A nanobody against a Lactococcus bacteriocin immunity protein

The target was a Lactococcus immunity protein, of the kind that protects a bacterium from its own bacteriocin. The site was a helical surface mixing hydrophobic side chains with many charged ones. Everything said here about structures and binding comes from computational prediction, not measurement.

Target sequence: MKNKIKQAEINVLNDLYNTILNNHINGYERDILLSAKNELEYEQNYTKTLMKLQTELNGFAINSKLSPEVSNFYKQLPEYLLRIAPTNFTGIYRPF

Starting nanobody: EVQLVESGGGLVQAGGSLRLSCVASGITISYNVLAWYRQPPGNERDWVATISDGEQFYADSVKGRFTVSRDNAKNTLYLQMNSLEPEDTATYYCWDQKNKIWGQGTLVTVSS

Modelled complex:
Amino acid sequence: MKNKIKQAEINVLNDLYNTILNNHINGYERDILLSAKNELEYEQNYTKTLMKLQTELNGFAINSKLSPEVSNFYKQLPEYLLRIAPTNFTGIYRPF
Amino acid sequence: EVQLVESGGGLVQAGGSLRLSCVASGITISYNVLAWYRQPPGNERDWVATISDGEQFYADSVKGRFTVSRDNAKNTLYLQMNSLEPEDTATYYCWDQKNKIWGQGTLVTVSS
């Protein structure tokens, strides 16, 4: 584990948790985000988990089913992945 | 086979209590994000409560009346429903977010 990327991982985990605690998001959105947060904490494979989360939220985004707060988090996922994903991970980073 | 099976629904008068159970088989649910949803007659499925790693979350309409819990040894999710109101009438479903599995539902009818 490289300490130099640890701050970027801490930042996304904090943003995710703050989004989860927002009183205005829907329960189904909270369930999705909670499952991602638990996976980040337990498995600590940030690139894999955030890409899965991006894919799942994209399914709701294209149907206009994301609250504003979750939509804002969703729109920042490509930047988080850019900061965290290894440079030799070409082709796995796919913003939607 | 992989299943979630709800039980404990029934007919109850307003002000009464029920405890719903959701037993998992074919999977282990110990650390999953588990939730209760309900579908009132003629309406869409609505979120009720979630349990995640010792934290519980509730819809505003059920806060203070409902308690979600789990027993990992029994592979079971619970919903304790107190001070029931006619508006709580619905089919109640358990949901495992990690595995994307619904139960078949248990009907709760609250009469006035």

Both chains are numbered sequentially, without antibody numbering conventions. Mutated residues belong to the binder, and their contact partners to the target. Each candidate was built from, and compared with, the best design so far, the incumbent.

The first candidate changed aspartate 53 to asparagine, glutamate 55 to isoleucine and tyrosine 58 to leucine, all in CDR2. Asp53 had sat near the like-charged Glu41, Glu55 had grazed Tyr17, and Tyr58 had no steady partner. The set was likely beneficial for binding and became the incumbent. Asn53 hydrogen-bonded to Asn38, while the other two made no lasting contact. Shedding negative charge here may have helped, though no single mutation could be credited.

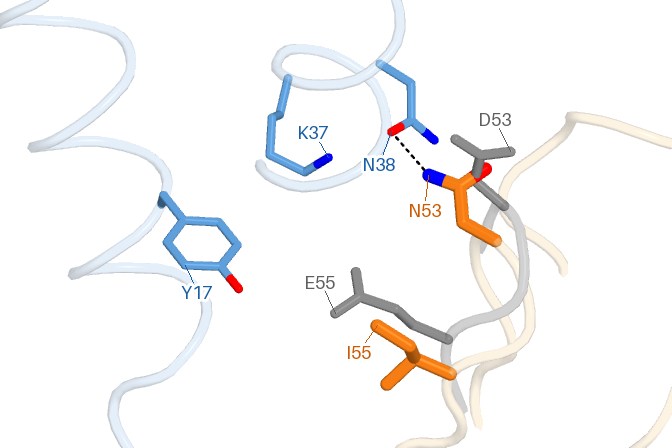
Aspartate 53 to asparagine and glutamate 55 to isoleucine near target Tyr17, Lys37 and Asn38, with old side chains gray, new ones orange and the target blue. In every panel, a dashed line is a polar contact in that particular model; the discussion ignores those that don't recur across predictions.

Next came serine 52 to aspartate and asparagine 53 to aspartate in CDR2, with lysine 98 to arginine in CDR3. Ser52 had touched Leu34, both CDR2 residues had hydrogen-bonded to Asn38, and Lys98 had brushed Ser35. The predicted result was a far poorer binder. Asp52 kept serine's contacts and added a salt bridge to Lys37, but Asp53 lost its bond and Arg98 still only brushed Ser35. These contacts did not explain so large a drop.

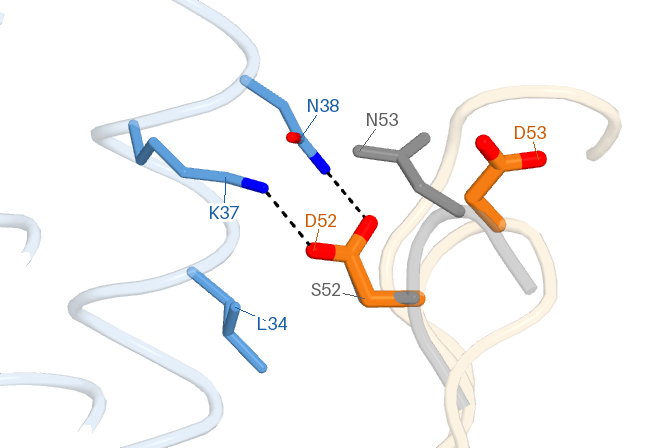
Serine 52 and asparagine 53 to aspartate, beside target Leu34, Lys37 and Asn38.

Another candidate changed alanine 35 to histidine (CDR1), threonine 50 to asparagine and phenylalanine 57 to tryptophan (CDR2), and glutamine 97 to lysine (CDR3). Ala35 had grazed Asp31, Thr50 had hydrogen-bonded to it, and Phe57 had rested on Arg30 and Leu34. Gln97 had lain against Asp31, Ile32 and Ser35 and bonded to Glu56. Predicted affinity fell sharply. No reliable binding position emerged, perhaps because larger side chains crowded the interface.

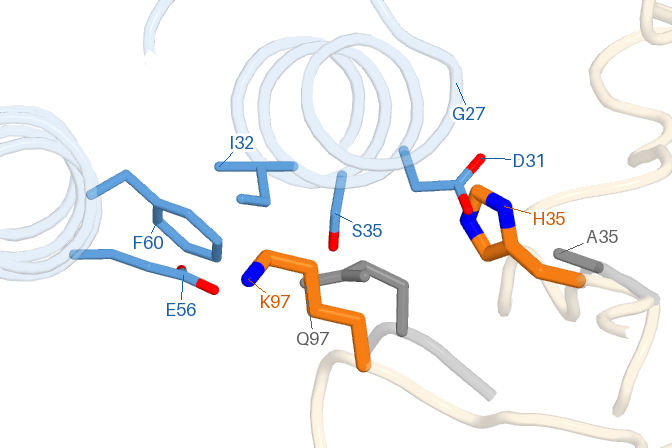
Glutamine 97 to lysine and alanine 35 to histidine, overlaid on the earlier pose near target Asp31, Ile32 and Glu56.

Valine 33 to arginine, in CDR1, came with threonine 50 to valine and phenylalanine 57 to isoleucine. Val33 had nestled against Asp31, Leu34 and Ser35, between them also partners of Thr50 and Phe57. The combination was likely very detrimental to binding. The binder could not be placed confidently. Arginine may have been too long, and valine lacked threonine's hydroxyl for bonding to Asp31.

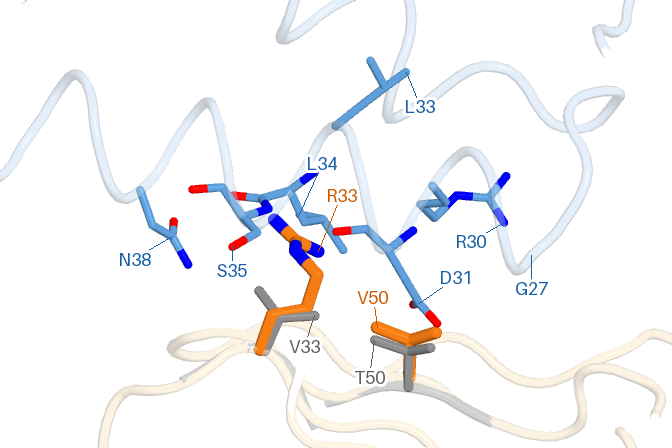
Valine 33 to arginine and threonine 50 to valine, overlaid on the earlier pose near target Asp31, Leu34 and Ser35.

Alanine 35 to asparagine, serine 52 to tyrosine, phenylalanine 57 to asparagine and lysine 98 to leucine followed. Ser52 and Phe57 had both contacted Leu34, while the other two had only skimmed the target. These made a much poorer binder in the model, with no dependable docking. Losing phenylalanine's hydrophobic ring was one plausible cause.

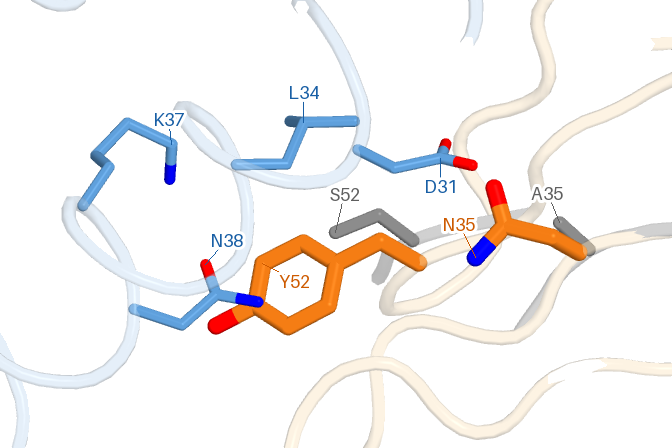
Serine 52 to tyrosine and alanine 35 to asparagine, overlaid on the earlier pose near target Asp31, Leu34 and Asn38.

The next mutations were serine 52 to threonine, phenylalanine 57 to tyrosine and, in CDR3, tryptophan 95 to phenylalanine. The first two sites had flanked Leu34, and Trp95 had grazed Asp31. Computed affinity seemed greatly diminished, and the binding position was uncertain. Even chemically similar replacements may have disturbed a close fit.

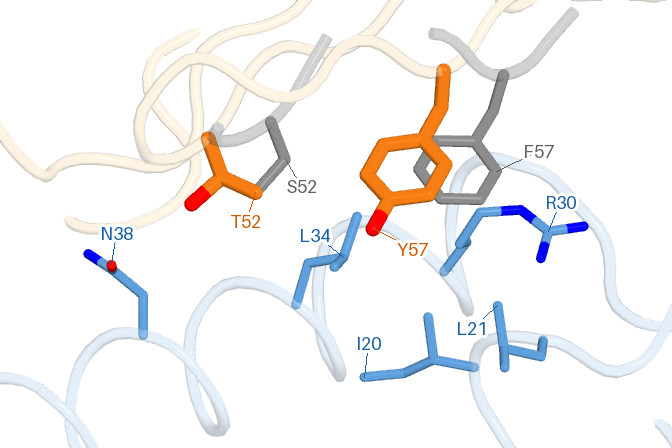
Phenylalanine 57 to tyrosine and serine 52 to threonine, near target Leu21, Arg30, Leu34 and Asn38.

Valine 33 to leucine was then combined with serine 52 to aspartate, glutamine 97 to histidine and lysine 98 to arginine. The old residues had lined the stretch from Asp31 to Asn38, with Gln97 also reaching Glu56. This was likely strongly detrimental to binding. Asp52 paired with Lys37, Arg98 paired with Glu43, and His97 kept the Glu56 bond. However, Leu33 touched only Leu34, and the binder's Asn53 lost Asn38, suggesting that the larger leucine had shifted the fit.

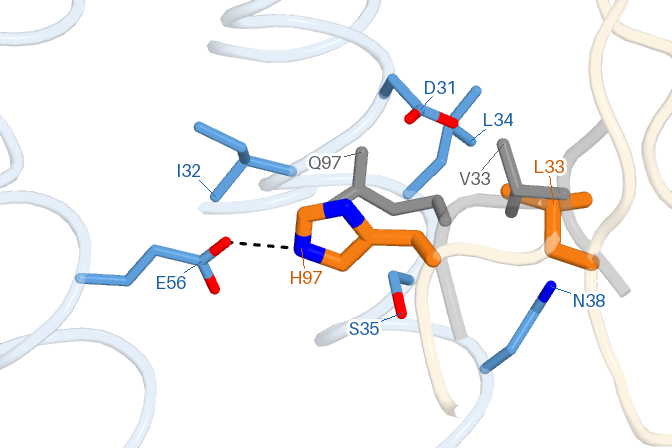
Glutamine 97 to histidine and valine 33 to leucine, near target Ile32, Leu34, Ser35 and Glu56.

Another candidate changed serine 52 to aspartate, asparagine 53 to aspartate, glutamine 97 to histidine and lysine 98 to arginine. The old CDR2 pair had bonded to Asn38, and the CDR3 pair had touched Ser35, with Gln97 also bonding to Glu56. This made a better predicted binder, and it became the incumbent. Asp52 bridged to Lys37, Arg98 bridged to Glu39 and Glu43, and the binder's unchanged Tyr31 engaged Asn38 and Glu43. Asp53 had no steady partner.

Only His97 distinguished this design from the second candidate, so it made the difference in this background. Its ring lay against Ile32 and Ser35 and bonded to Glu56, possibly positioning the loop so that Arg98 could reach both glutamates.

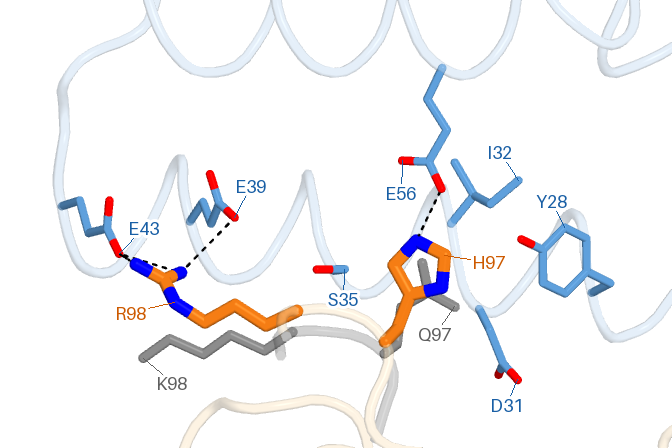
Glutamine 97 to histidine and lysine 98 to arginine, near target Ile32, Glu39, Glu43 and Glu56.

Next were tyrosine 31 to leucine (CDR1), threonine 50 to serine and aspartate 52 to tyrosine. Tyr31 had contacted Asn38, Tyr42 and Glu43, Thr50 had bonded to Asp31, and Asp52 had paired with Lys37. Modelled affinity dropped steeply. Leu31 lost Glu43, Ser50 only grazed Asp31, and Tyr52 traded the salt bridge for packing and a bond to Glu41. The binder's Arg98 also lost Glu39. The new contacts apparently could not replace these polar links.

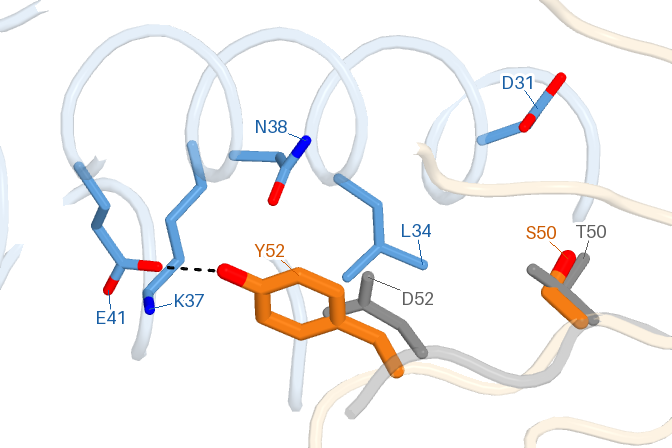
Aspartate 52 to tyrosine and threonine 50 to serine, near target Asp31, Lys37 and Glu41.

Tyrosine 31 to tryptophan, valine 33 to leucine, threonine 50 to serine and aspartate 52 to leucine were tried together. The originals had covered the helix from Asp31 to Glu43. The set was likely highly detrimental to binding, and no trustworthy complex emerged. Added bulk and the loss of aspartate's charge could both have contributed.

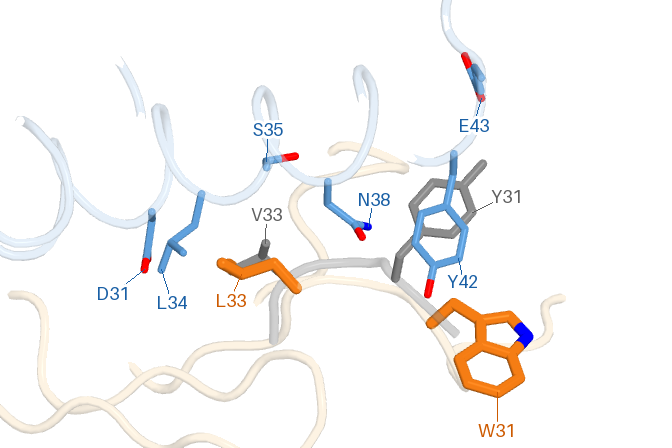
Valine 33 to leucine and tyrosine 31 to tryptophan, near target Leu34, Asn38, Tyr42 and Glu43.

Asparagine 32 to histidine and valine 33 to leucine in CDR1 accompanied aspartate 53 to serine and glutamine 56 to glutamate in CDR2. Only Val33 had made steady contacts, with Asp31, Leu34 and Ser35. The prediction was a far poorer binder. Leu33 touched Leu34 and Asn38 instead, and the other replacements contributed little contact. The binder gained contacts with Arg30 and Asp31 elsewhere, but its Tyr31 lost Asn38 and Glu43, suggesting a displaced CDR1.

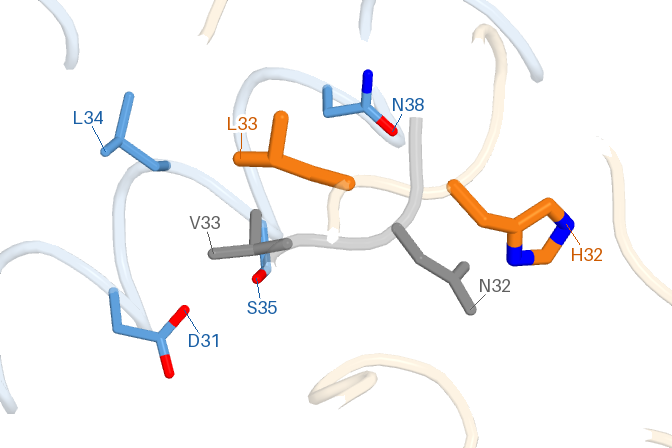
Valine 33 to leucine and asparagine 32 to histidine, near target Asp31, Leu34, Ser35 and Asn38.

The following candidate changed aspartate 52 to serine, phenylalanine 57 to isoleucine, tryptophan 95 to leucine and arginine 98 to leucine. Asp52 and Arg98 had formed salt bridges, Phe57 now covered Ile20, Leu21, Arg30 and Leu34, and Trp95 had skimmed Asp31. Predicted affinity seemed much reduced, with no settled binding position. Removing charge pairs and aromatic packing together was probably too costly.

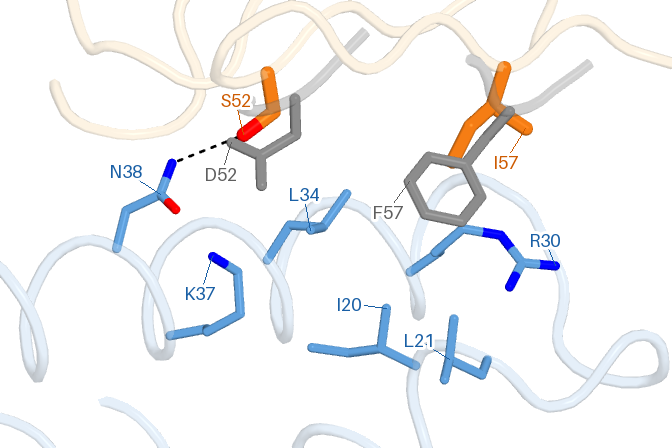
Phenylalanine 57 to isoleucine and aspartate 52 to serine, near target Ile20, Leu21, Leu34 and Lys37.

Then came tyrosine 31 to glutamine, threonine 50 to asparagine, aspartate 52 to proline and, in CDR3, lysine 100 to tyrosine. These residues had held Glu43, Asp31, Lys37 and Glu56, respectively. The mutations were likely very harmful to binding. Gln31 touched only Tyr42, Pro52 only Leu34, and Tyr100 replaced a salt bridge with a hydrogen bond. Asn50 kept Asp31 and the binder's Asp53 took over Lys37, but its Phe57 lost Ile20 and Leu34, suggesting a looser interface.

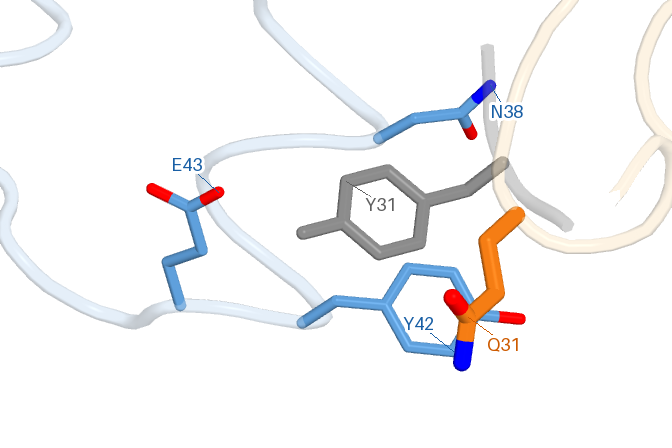
Tyrosine 31 to glutamine, beside target Asn38, Tyr42 and Glu43.

Aspartate 52 to proline was also tested with histidine 97 to valine, arginine 98 to asparagine and lysine 100 to tyrosine. The originals had bonded to Lys37, Glu39, Glu43 and Glu56. The result was a much poorer computed binder with no credible placement, plausibly because its salt-bridging side chains were gone.

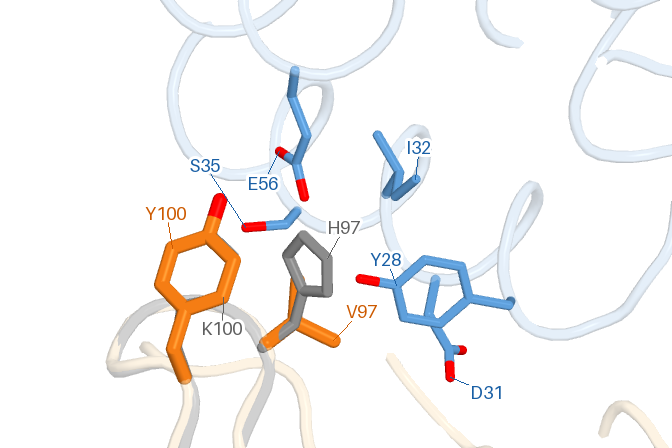
Histidine 97 to valine and lysine 100 to tyrosine, overlaid on the earlier pose near target Ile32, Ser35 and Glu56.

Another set comprised tyrosine 31 to isoleucine, valine 33 to histidine, isoleucine 55 to phenylalanine and tryptophan 95 to leucine. Tyr31 and Val33 had lain along the target helix, while the others had little or no contact. Expected affinity fell greatly, and docking was unreliable. Isoleucine could not supply tyrosine's bond to Glu43, and histidine may have overfilled valine's space.

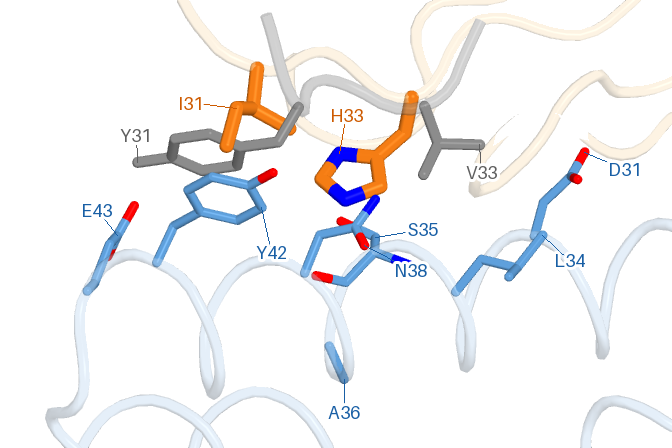
Valine 33 to histidine and tyrosine 31 to isoleucine, overlaid on the earlier pose near target Leu34, Ser35 and Glu43.

Tyrosine 31 to asparagine was joined by histidine 97 to arginine and lysine 100 to arginine. Tyr31 had reached Tyr42 and Glu43, and the other two had shared Glu56. This was likely severely detrimental to binding, leaving no convincing complex. Positive charge alone apparently did not compensate for the altered shapes.

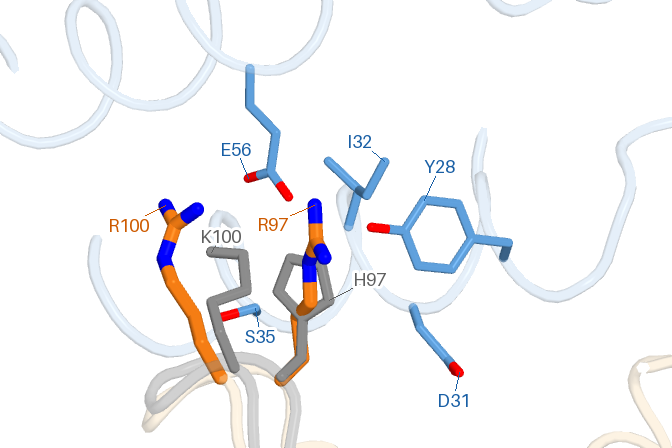
Histidine 97 and lysine 100 to arginine, overlaid on the earlier pose near target Ile32, Ser35 and Glu56.

The best design was the eighth candidate, predicted to bind far better than the start, with a confidently modelled interface. It carried the binder's new Asp52, Ile55, Leu58, His97 and Arg98, with position 53 restored to aspartate.

Final sequence: EVQLVESGGGLVQAGGSLRLSCVASGITISYNVLAWYRQPPGNERDWVATIDDGIQFLADSVKGRFTVSRDNAKNTLYLQMNSLEPEDTATYYCWDHRNKIWGQGTLVTVSS

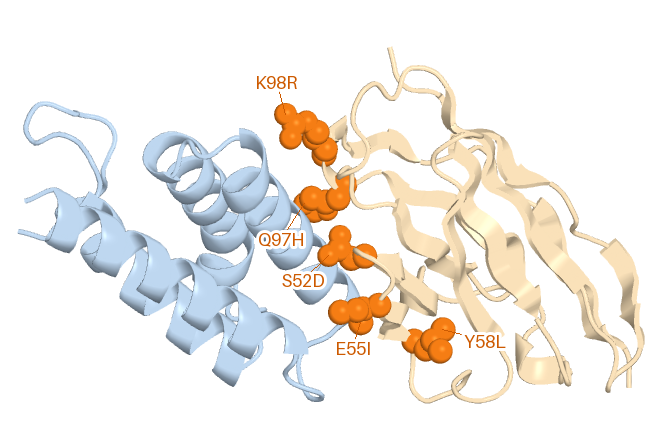
The final complex, with the target pale blue, the binder pale orange and side chains differing from the start as orange spheres.

The predictions favored a binder that matched this target's charges: Asp52 against Lys37, Arg98 against Glu39 and Glu43, and His97 and Lys100 against Glu56. They favored a compact Val33 over Leu34 and Ser35, Phe57 on the patch around Ile20 and Leu21, and Tyr31 reaching Asn38, Tyr42 and Glu43. The binder's Thr50 and framework Tyr37 supplied hydroxyls to the target's Asp31, while framework Trp47 covered Gly27. Designs that enlarged binder position 33, replaced Phe57 or Tyr31, or removed established salt bridges fared poorly, though always alongside other mutations. The predictions thus favored preserving close packing, and adding charge pairs only where neighboring residues supported them.